Engineer: The target is a HAD hydrolase-like protein from Lactobacillus.

Target sequence: MDGTLVDSERLYFQTRKEVLAKYGFDYQKSENNKLLATGFEPTLRYLQQKTGDKVLGQKIFDEALALFNEKRPKIPVF

Starting antibody Fv: VH: QVQLVQSGAEVKKPGASVKVSCKAFGYTFTDSGIHWVRQAPGQGLEWVGWIIPNDGDTNYAQKFQGRVTMTRDTSISTAYMELSRLRSDDTAVYYCARLNYAQWAFDIWGQGTMVTVSS VL: DIQMTQSPSSVSASVGDRVTIACRASESIRNGLNWYQQRPGKAPQLLIYAASSLQSGVPSRFSGSGSGTDFTLTINSLQPEDFATYYCQQSFSENATFGGGTKLEIK

Analyst: The complexes are modeled, and every binding outcome is a prediction drawn from them rather than a measurement.

Engineer: Numbering sequentially along each chain, the first variant is heavy G33->K in CDR-H1. The glycine shares a backbone hydrogen bond with target L36. Does lysine bring stronger binding than the starting design, our template?

Analyst: No, predicted binding weakens greatly, and no reliable pose emerges. With the backbones so close, there is probably no room for a long, charged side chain.

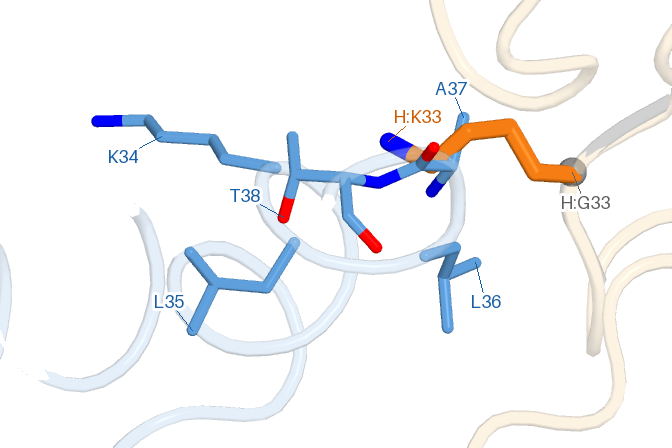
Heavy G33->K overlaid on the template's pose, with the old residue gray, the new one orange and target K34 through T38 blue. Only one of the repeated predictions is pictured each time, with dashes for its possible hydrogen bonds; the text follows the consensus of the predictions, so the two can differ.

Engineer: Next is heavy T30->H + I51->T + N54->F. Heavy T30 and I51 graze target L36 and A37 respectively, while heavy N54 rests against target N33. Which way does affinity shift?

Analyst: Downward; affinity likely drops. The binding mode is uncertain, and with the mutations made together I cannot single out a cause.

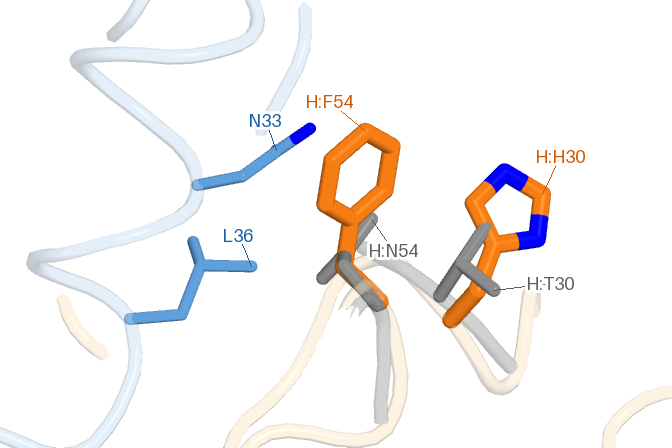
Heavy N54->F + T30->H beside target N33 and L36.

Engineer: Heavy I52 in CDR-H2 lies against target K34 and A37. Does I52->D reduce affinity?

Analyst: Yes, predicted affinity falls steeply, with no dependable placement of the antibody. Isoleucine can cover alanine's methyl group and the hydrocarbon stem of lysine. Aspartate probably gives up that cover and buries a charge, which the nearby lysine seems unable to offset.

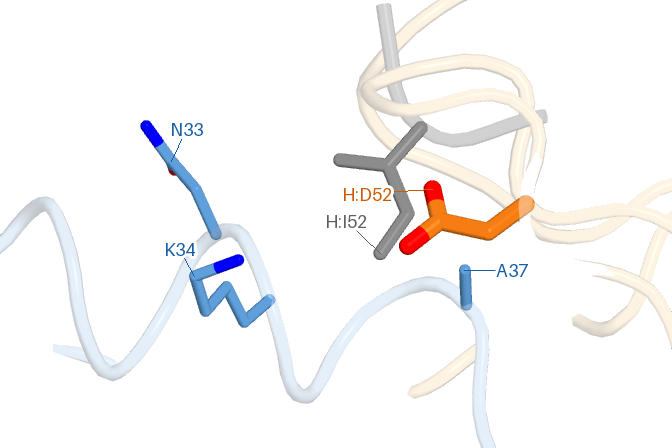
Heavy I52->D with target N33, K34 and A37.

Engineer: Light F92 in CDR-L3 meets target F40 and E41 through both packing and backbone hydrogen bonds. Tell me plainly whether F92->L helps or harms binding.

Analyst: It harms predicted binding badly, and the pose is unresolved. Leucine is still hydrophobic, so the broad, flat ring may be what matters, perhaps by holding the backbones in register.

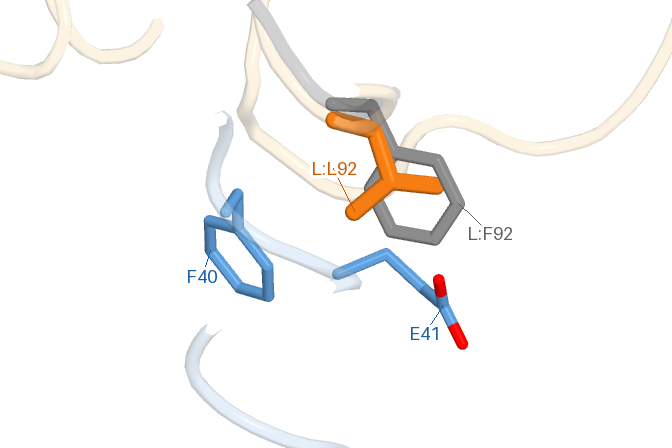
Light F92->L overlaid on the template's pose, near target F40 and E41.

Engineer: Back at the glycine bonded to target L36, does heavy G33->P strengthen binding?

Analyst: No, binding is predicted to be much weaker. There is no trustworthy complex to inspect, but proline lacks an amide hydrogen and restricts the backbone, and either could spoil this close approach.

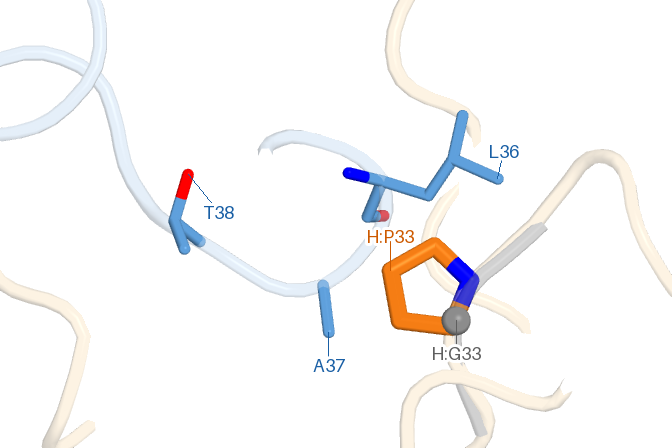
Heavy G33->P overlaid on the template's pose, with target L36, A37 and T38.

Engineer: Heavy Q103 in CDR-H3 has no consistent contact with the target. Predict the direction in which Q103->L shifts affinity.

Analyst: Upward; affinity likely rises, and this variant becomes the template. Leucine makes no lasting contact either, and heavy D31 stops packing against target E9, so the contacts do not explain the gain. An effect on loop shape is possible.

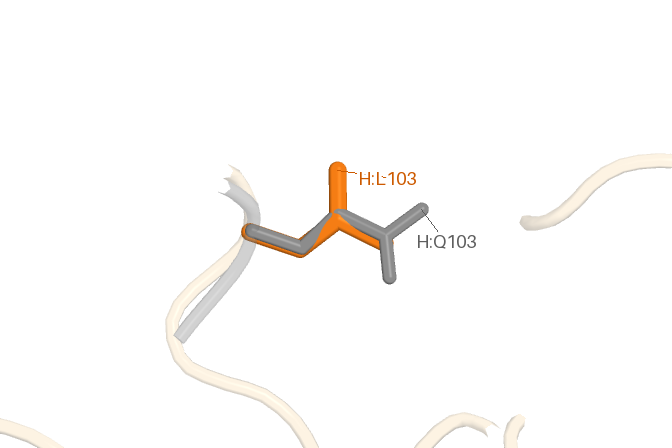
Heavy Q103->L, with no target residue close enough to be drawn.

Engineer: Light G32 in CDR-L1 only brushes target F40. Does G32->V reduce affinity?

Analyst: No, predicted affinity increases, and the template takes on this mutation too. Valine now packs against target F40. Elsewhere, heavy W50 gains packing with target T38, while light S93 loses a backbone hydrogen bond to target G39. A compact hydrophobic group probably fills spare room beside the target's aromatic ring.

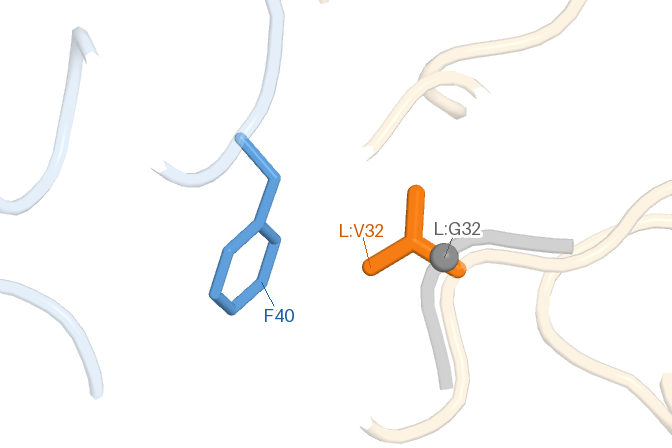
Light G32->V next to target F40.

Engineer: Now take heavy N54->E + light R30->Y + light S91->N. Heavy N54 touches target N33. Light R30 lies against target F40 and hydrogen-bonds to target Q58, and light S91 pairs with the backbone of target F40. Is binding stronger than the template's?

Analyst: No, modeled binding weakens sharply, and the pose shifts. Light Y30 hydrogen-bonds to target Q58 and D62 and packs against F61 and D62, but light N91 hardly reaches target F40, and heavy E54 has no stable partner. CDR-H3 gains contacts, while heavy D31, S32 and H35 lose polar links to target K29, E9 and A37. The new contacts apparently fail to repay the lost ones.

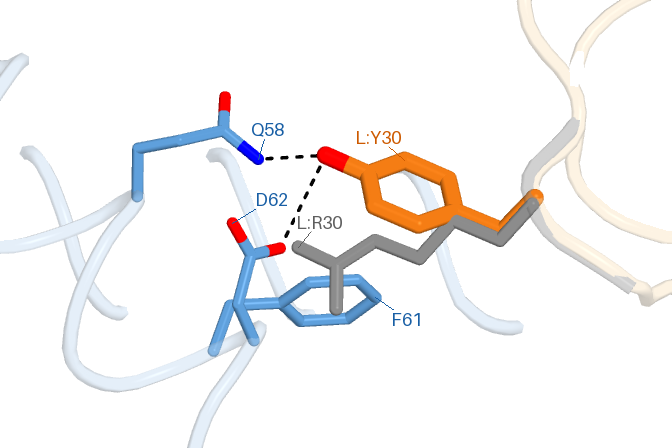
Light R30->Y with target Q58, F61 and D62, the template overlaid on the variant's pose.

Engineer: What about heavy N54->E alone, at that contact with target N33? Which way does affinity move?

Analyst: Downward; it likely drops. Glutamate keeps the packing and adds a hydrogen bond to target N33, while heavy Y101 trades packing against target E9 for a hydrogen bond to target R16. These contacts offer no clear explanation, though partly shielding a charge from water may cost more than the bonds return.

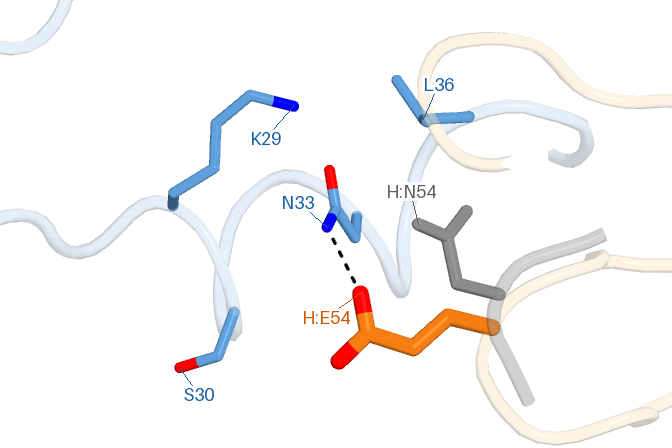
Heavy N54->E among target K29, S30, N33 and L36.

Engineer: Consider heavy T30->S + G33->S + R98->P. In this template their contacts are faint: T30 with target K29, N33 and L36, G33 with target L36 and A37, and R98 with target E9. Does the combination reduce affinity?

Analyst: Yes, computed affinity decreases a great deal, and no convincing pose forms. Serine might crowd heavy position 33, or proline might distort the base of CDR-H3, but this variant cannot separate those effects.

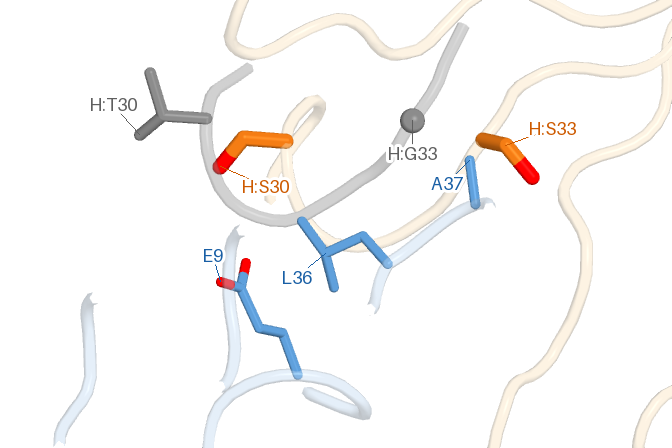
Heavy G33->S + T30->S with target E9, L36 and A37.

Engineer: Next comes heavy H35->D + heavy W50->M + light V32->Y. Both heavy residues hydrogen-bond to the backbone of target A37, the tryptophan also covers target A37 and T38, and the valine meets target F40. Plainly, does it help or harm?

Analyst: It harms predicted binding severely, leaving the geometry in doubt. Aspartate and methionine side chains normally cannot donate hydrogen bonds, so the hold on target A37 may be lost. The tyrosine could also be too bulky.

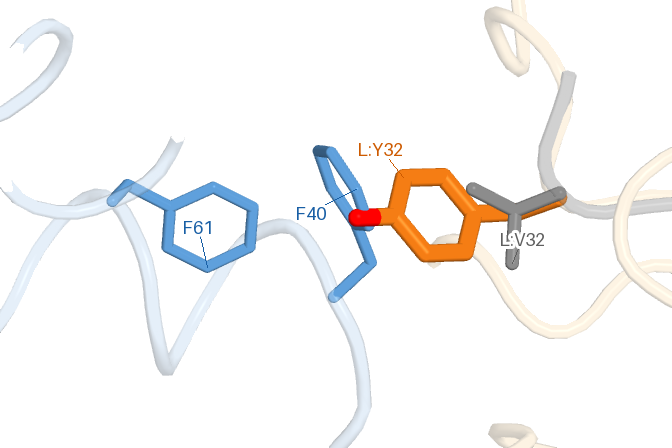
Light V32->Y overlaid on the template's pose, with target F40 and F61.

Engineer: Staying with the valine against target F40, does light V32->L give stronger binding?

Analyst: No, predicted binding is far weaker. Leucine still packs against target F40, and heavy S32 loses a hydrogen bond to target E9, which hardly accounts for so large a drop. Since valine beats both glycine and leucine, I infer a snug space suited to a short, branched side chain.

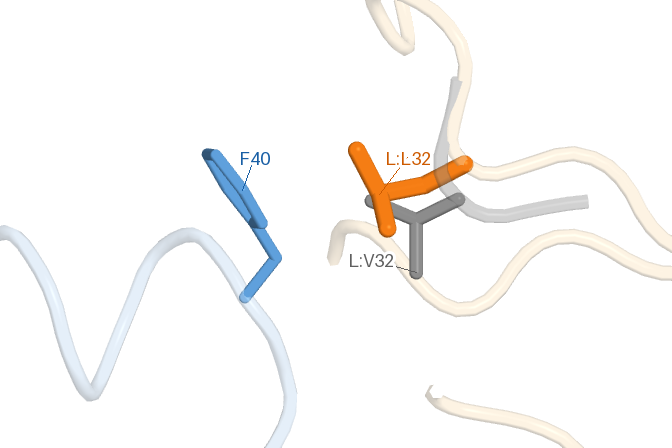
Light V32->L beside target F40.

Engineer: Heavy I52, heavy N54 and light V32 sit against target K34, N33 and F40 respectively. Predict the shift for heavy I52->W + heavy N54->Q + light V32->Y.

Analyst: Downward; affinity likely drops a long way, and the complex has no well-defined arrangement. Every replacement is larger, so crowding is plausible, though I cannot say where.

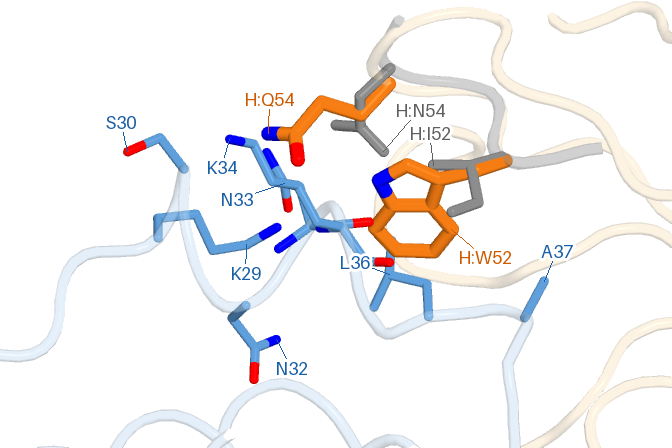
Heavy I52->W + N54->Q overlaid on the template's pose, near target residues including N33, K34 and A37.

Engineer: Heavy W50 holds target A37 and T38, heavy L99 also touches target A37, and heavy N100 lies against target E9. Does heavy W50->R + L99->D + N100->D reduce affinity?

Analyst: Yes, a large decrease is predicted, without a credible pose. Charges around the nonpolar target A37 are probably costly, and an aspartate beside target E9 may be repelled. Their separate shares are unknown.

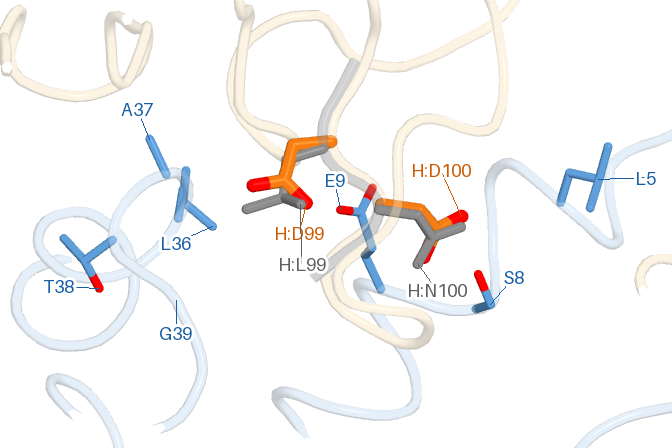
Heavy L99->D + N100->D overlaid on the template's pose, near target residues including E9, L36 and A37.

Engineer: Heavy G33 skims target L36 and A37. Tell me whether G33->W helps or harms.

Analyst: It harms, by a wide margin in the prediction, and the antibody finds no clear seat. Although those neighbors are hydrophobic, an indole probably needs space that the target's backbone already occupies.

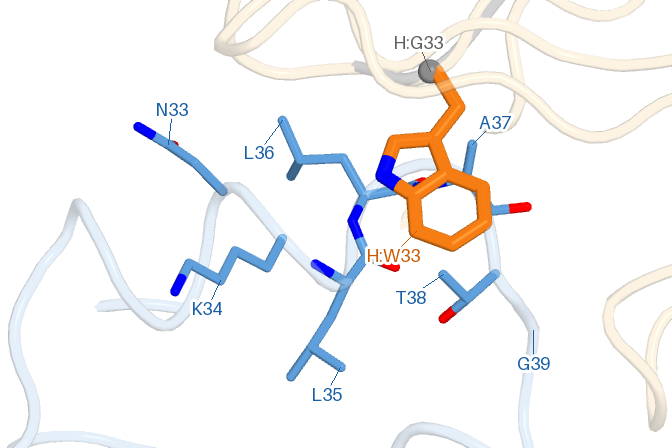
Heavy G33->W overlaid on the template's pose, with target N33 through G39.

Engineer: At the same spot by target L36 and A37, does heavy G33->F bind more strongly than the template?

Analyst: No, expected binding is much weaker, again with an uncertain pose. Lysine, proline, tryptophan and phenylalanine differ widely in chemistry yet all lose, suggesting that the position needs glycine's small size or backbone freedom.

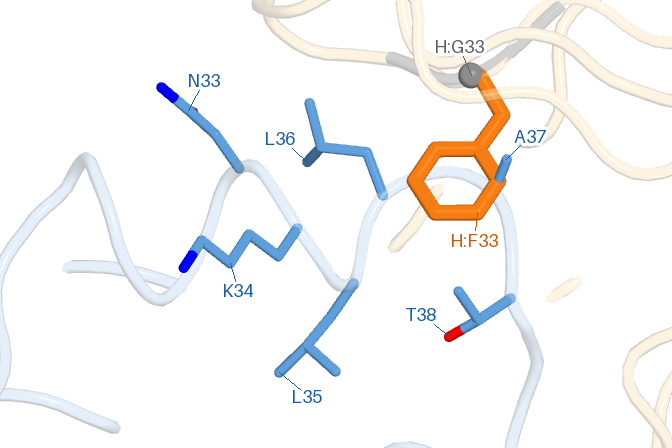
Heavy G33->F overlaid on the template's pose, with target N33 through T38.

Engineer: In CDR-H3, heavy L99 contacts target A37, heavy A102 contacts target Y12 and F68, and heavy W104 contacts target G39, F40 and F61. Which direction does heavy L99->F + A102->Y + W104->F take affinity?

Analyst: Upward; affinity likely rises, making this the template. Each position keeps its partners and adds more: heavy F99 reaches target L36 and G39, heavy Y102 reaches target S8, E9 and I75, and heavy F104 reaches target F78. Heavy D31, Y101 and L103 also gain packing with target E9, N32 and I75 respectively.

Hydrogen bonds from heavy S32 to target E9 and from light Y49 to target R72 are lost. Broader coverage of a largely nonpolar surface probably outweighs them, but the credit belongs to the mutations as a set.

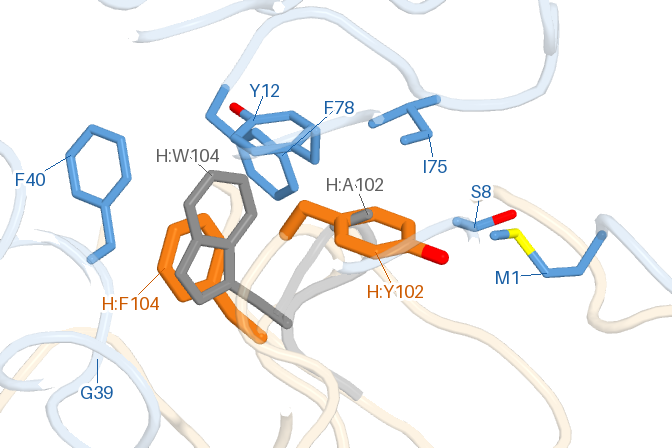
Heavy W104->F + A102->Y among target residues including Y12, F40, I75 and F78.

Engineer: Heavy F104 now nestles among target G39, F40, F61 and F78. Does F104->V reduce affinity?

Analyst: Yes, predicted affinity decreases greatly, and no pose can be trusted. Valine is probably too short to span this aromatic cluster, which both tryptophan and phenylalanine can reach.

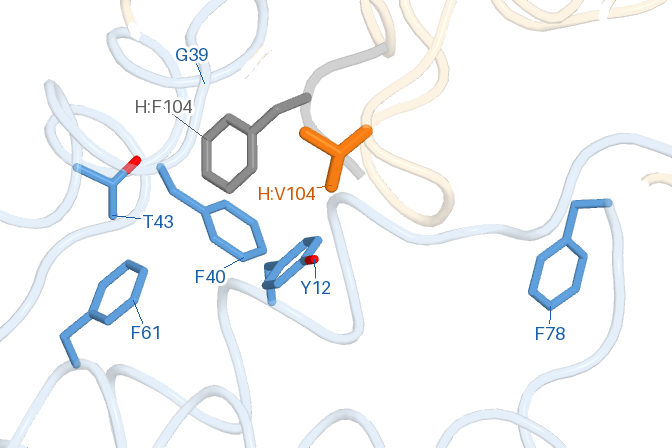
Heavy F104->V with target Y12, G39, F40, T43, F61 and F78.

Engineer: Which design is best overall?

Analyst: The one carrying heavy L99->F + A102->Y + Q103->L + W104->F together with light G32->V. It is predicted to bind far better than the starting design, and its interface is modeled with confidence.

Its sequence: VH: QVQLVQSGAEVKKPGASVKVSCKAFGYTFTDSGIHWVRQAPGQGLEWVGWIIPNDGDTNYAQKFQGRVTMTRDTSISTAYMELSRLRSDDTAVYYCARFNYYLFAFDIWGQGTMVTVSS VL: DIQMTQSPSSVSASVGDRVTIACRASESIRNVLNWYQQRPGKAPQLLIYAASSLQSGVPSRFSGSGSGTDFTLTINSLQPEDFATYYCQQSFSENATFGGGTKLEIK

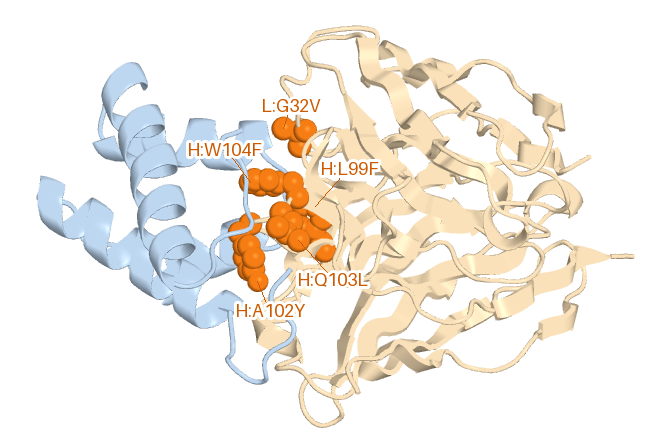
The whole final complex, with the target pale blue, the binder pale orange and side chains that differ from the start as orange spheres.

Engineer: So what does this target want from a binder?

Analyst: The predictions favor a close fit along target L36 through E41. Heavy G33 pairs with the backbone of target L36, heavy H35 and W50 hydrogen-bond to that of target A37, and light S91 and F92 pair with the backbone around target F40.

Around that stretch, they favor aromatic rings at heavy 104 and light 92 and, as part of a set, at heavy 99 and 102. They prefer valine at light 32, hydrophobic side chains at heavy 52 and 103, and neutral asparagine at heavy 54. In the final model, heavy Y101 adds packing and hydrogen bonds around target E9 and N32, while salt bridges join heavy D31 to target R10 and K29, and heavy R98 to target E9.

They disfavor replacing heavy G33, placing acids at heavy 52 or 54, enlarging light 32 beyond valine, and swapping the rings at heavy 104 or light 92 for smaller aliphatic groups.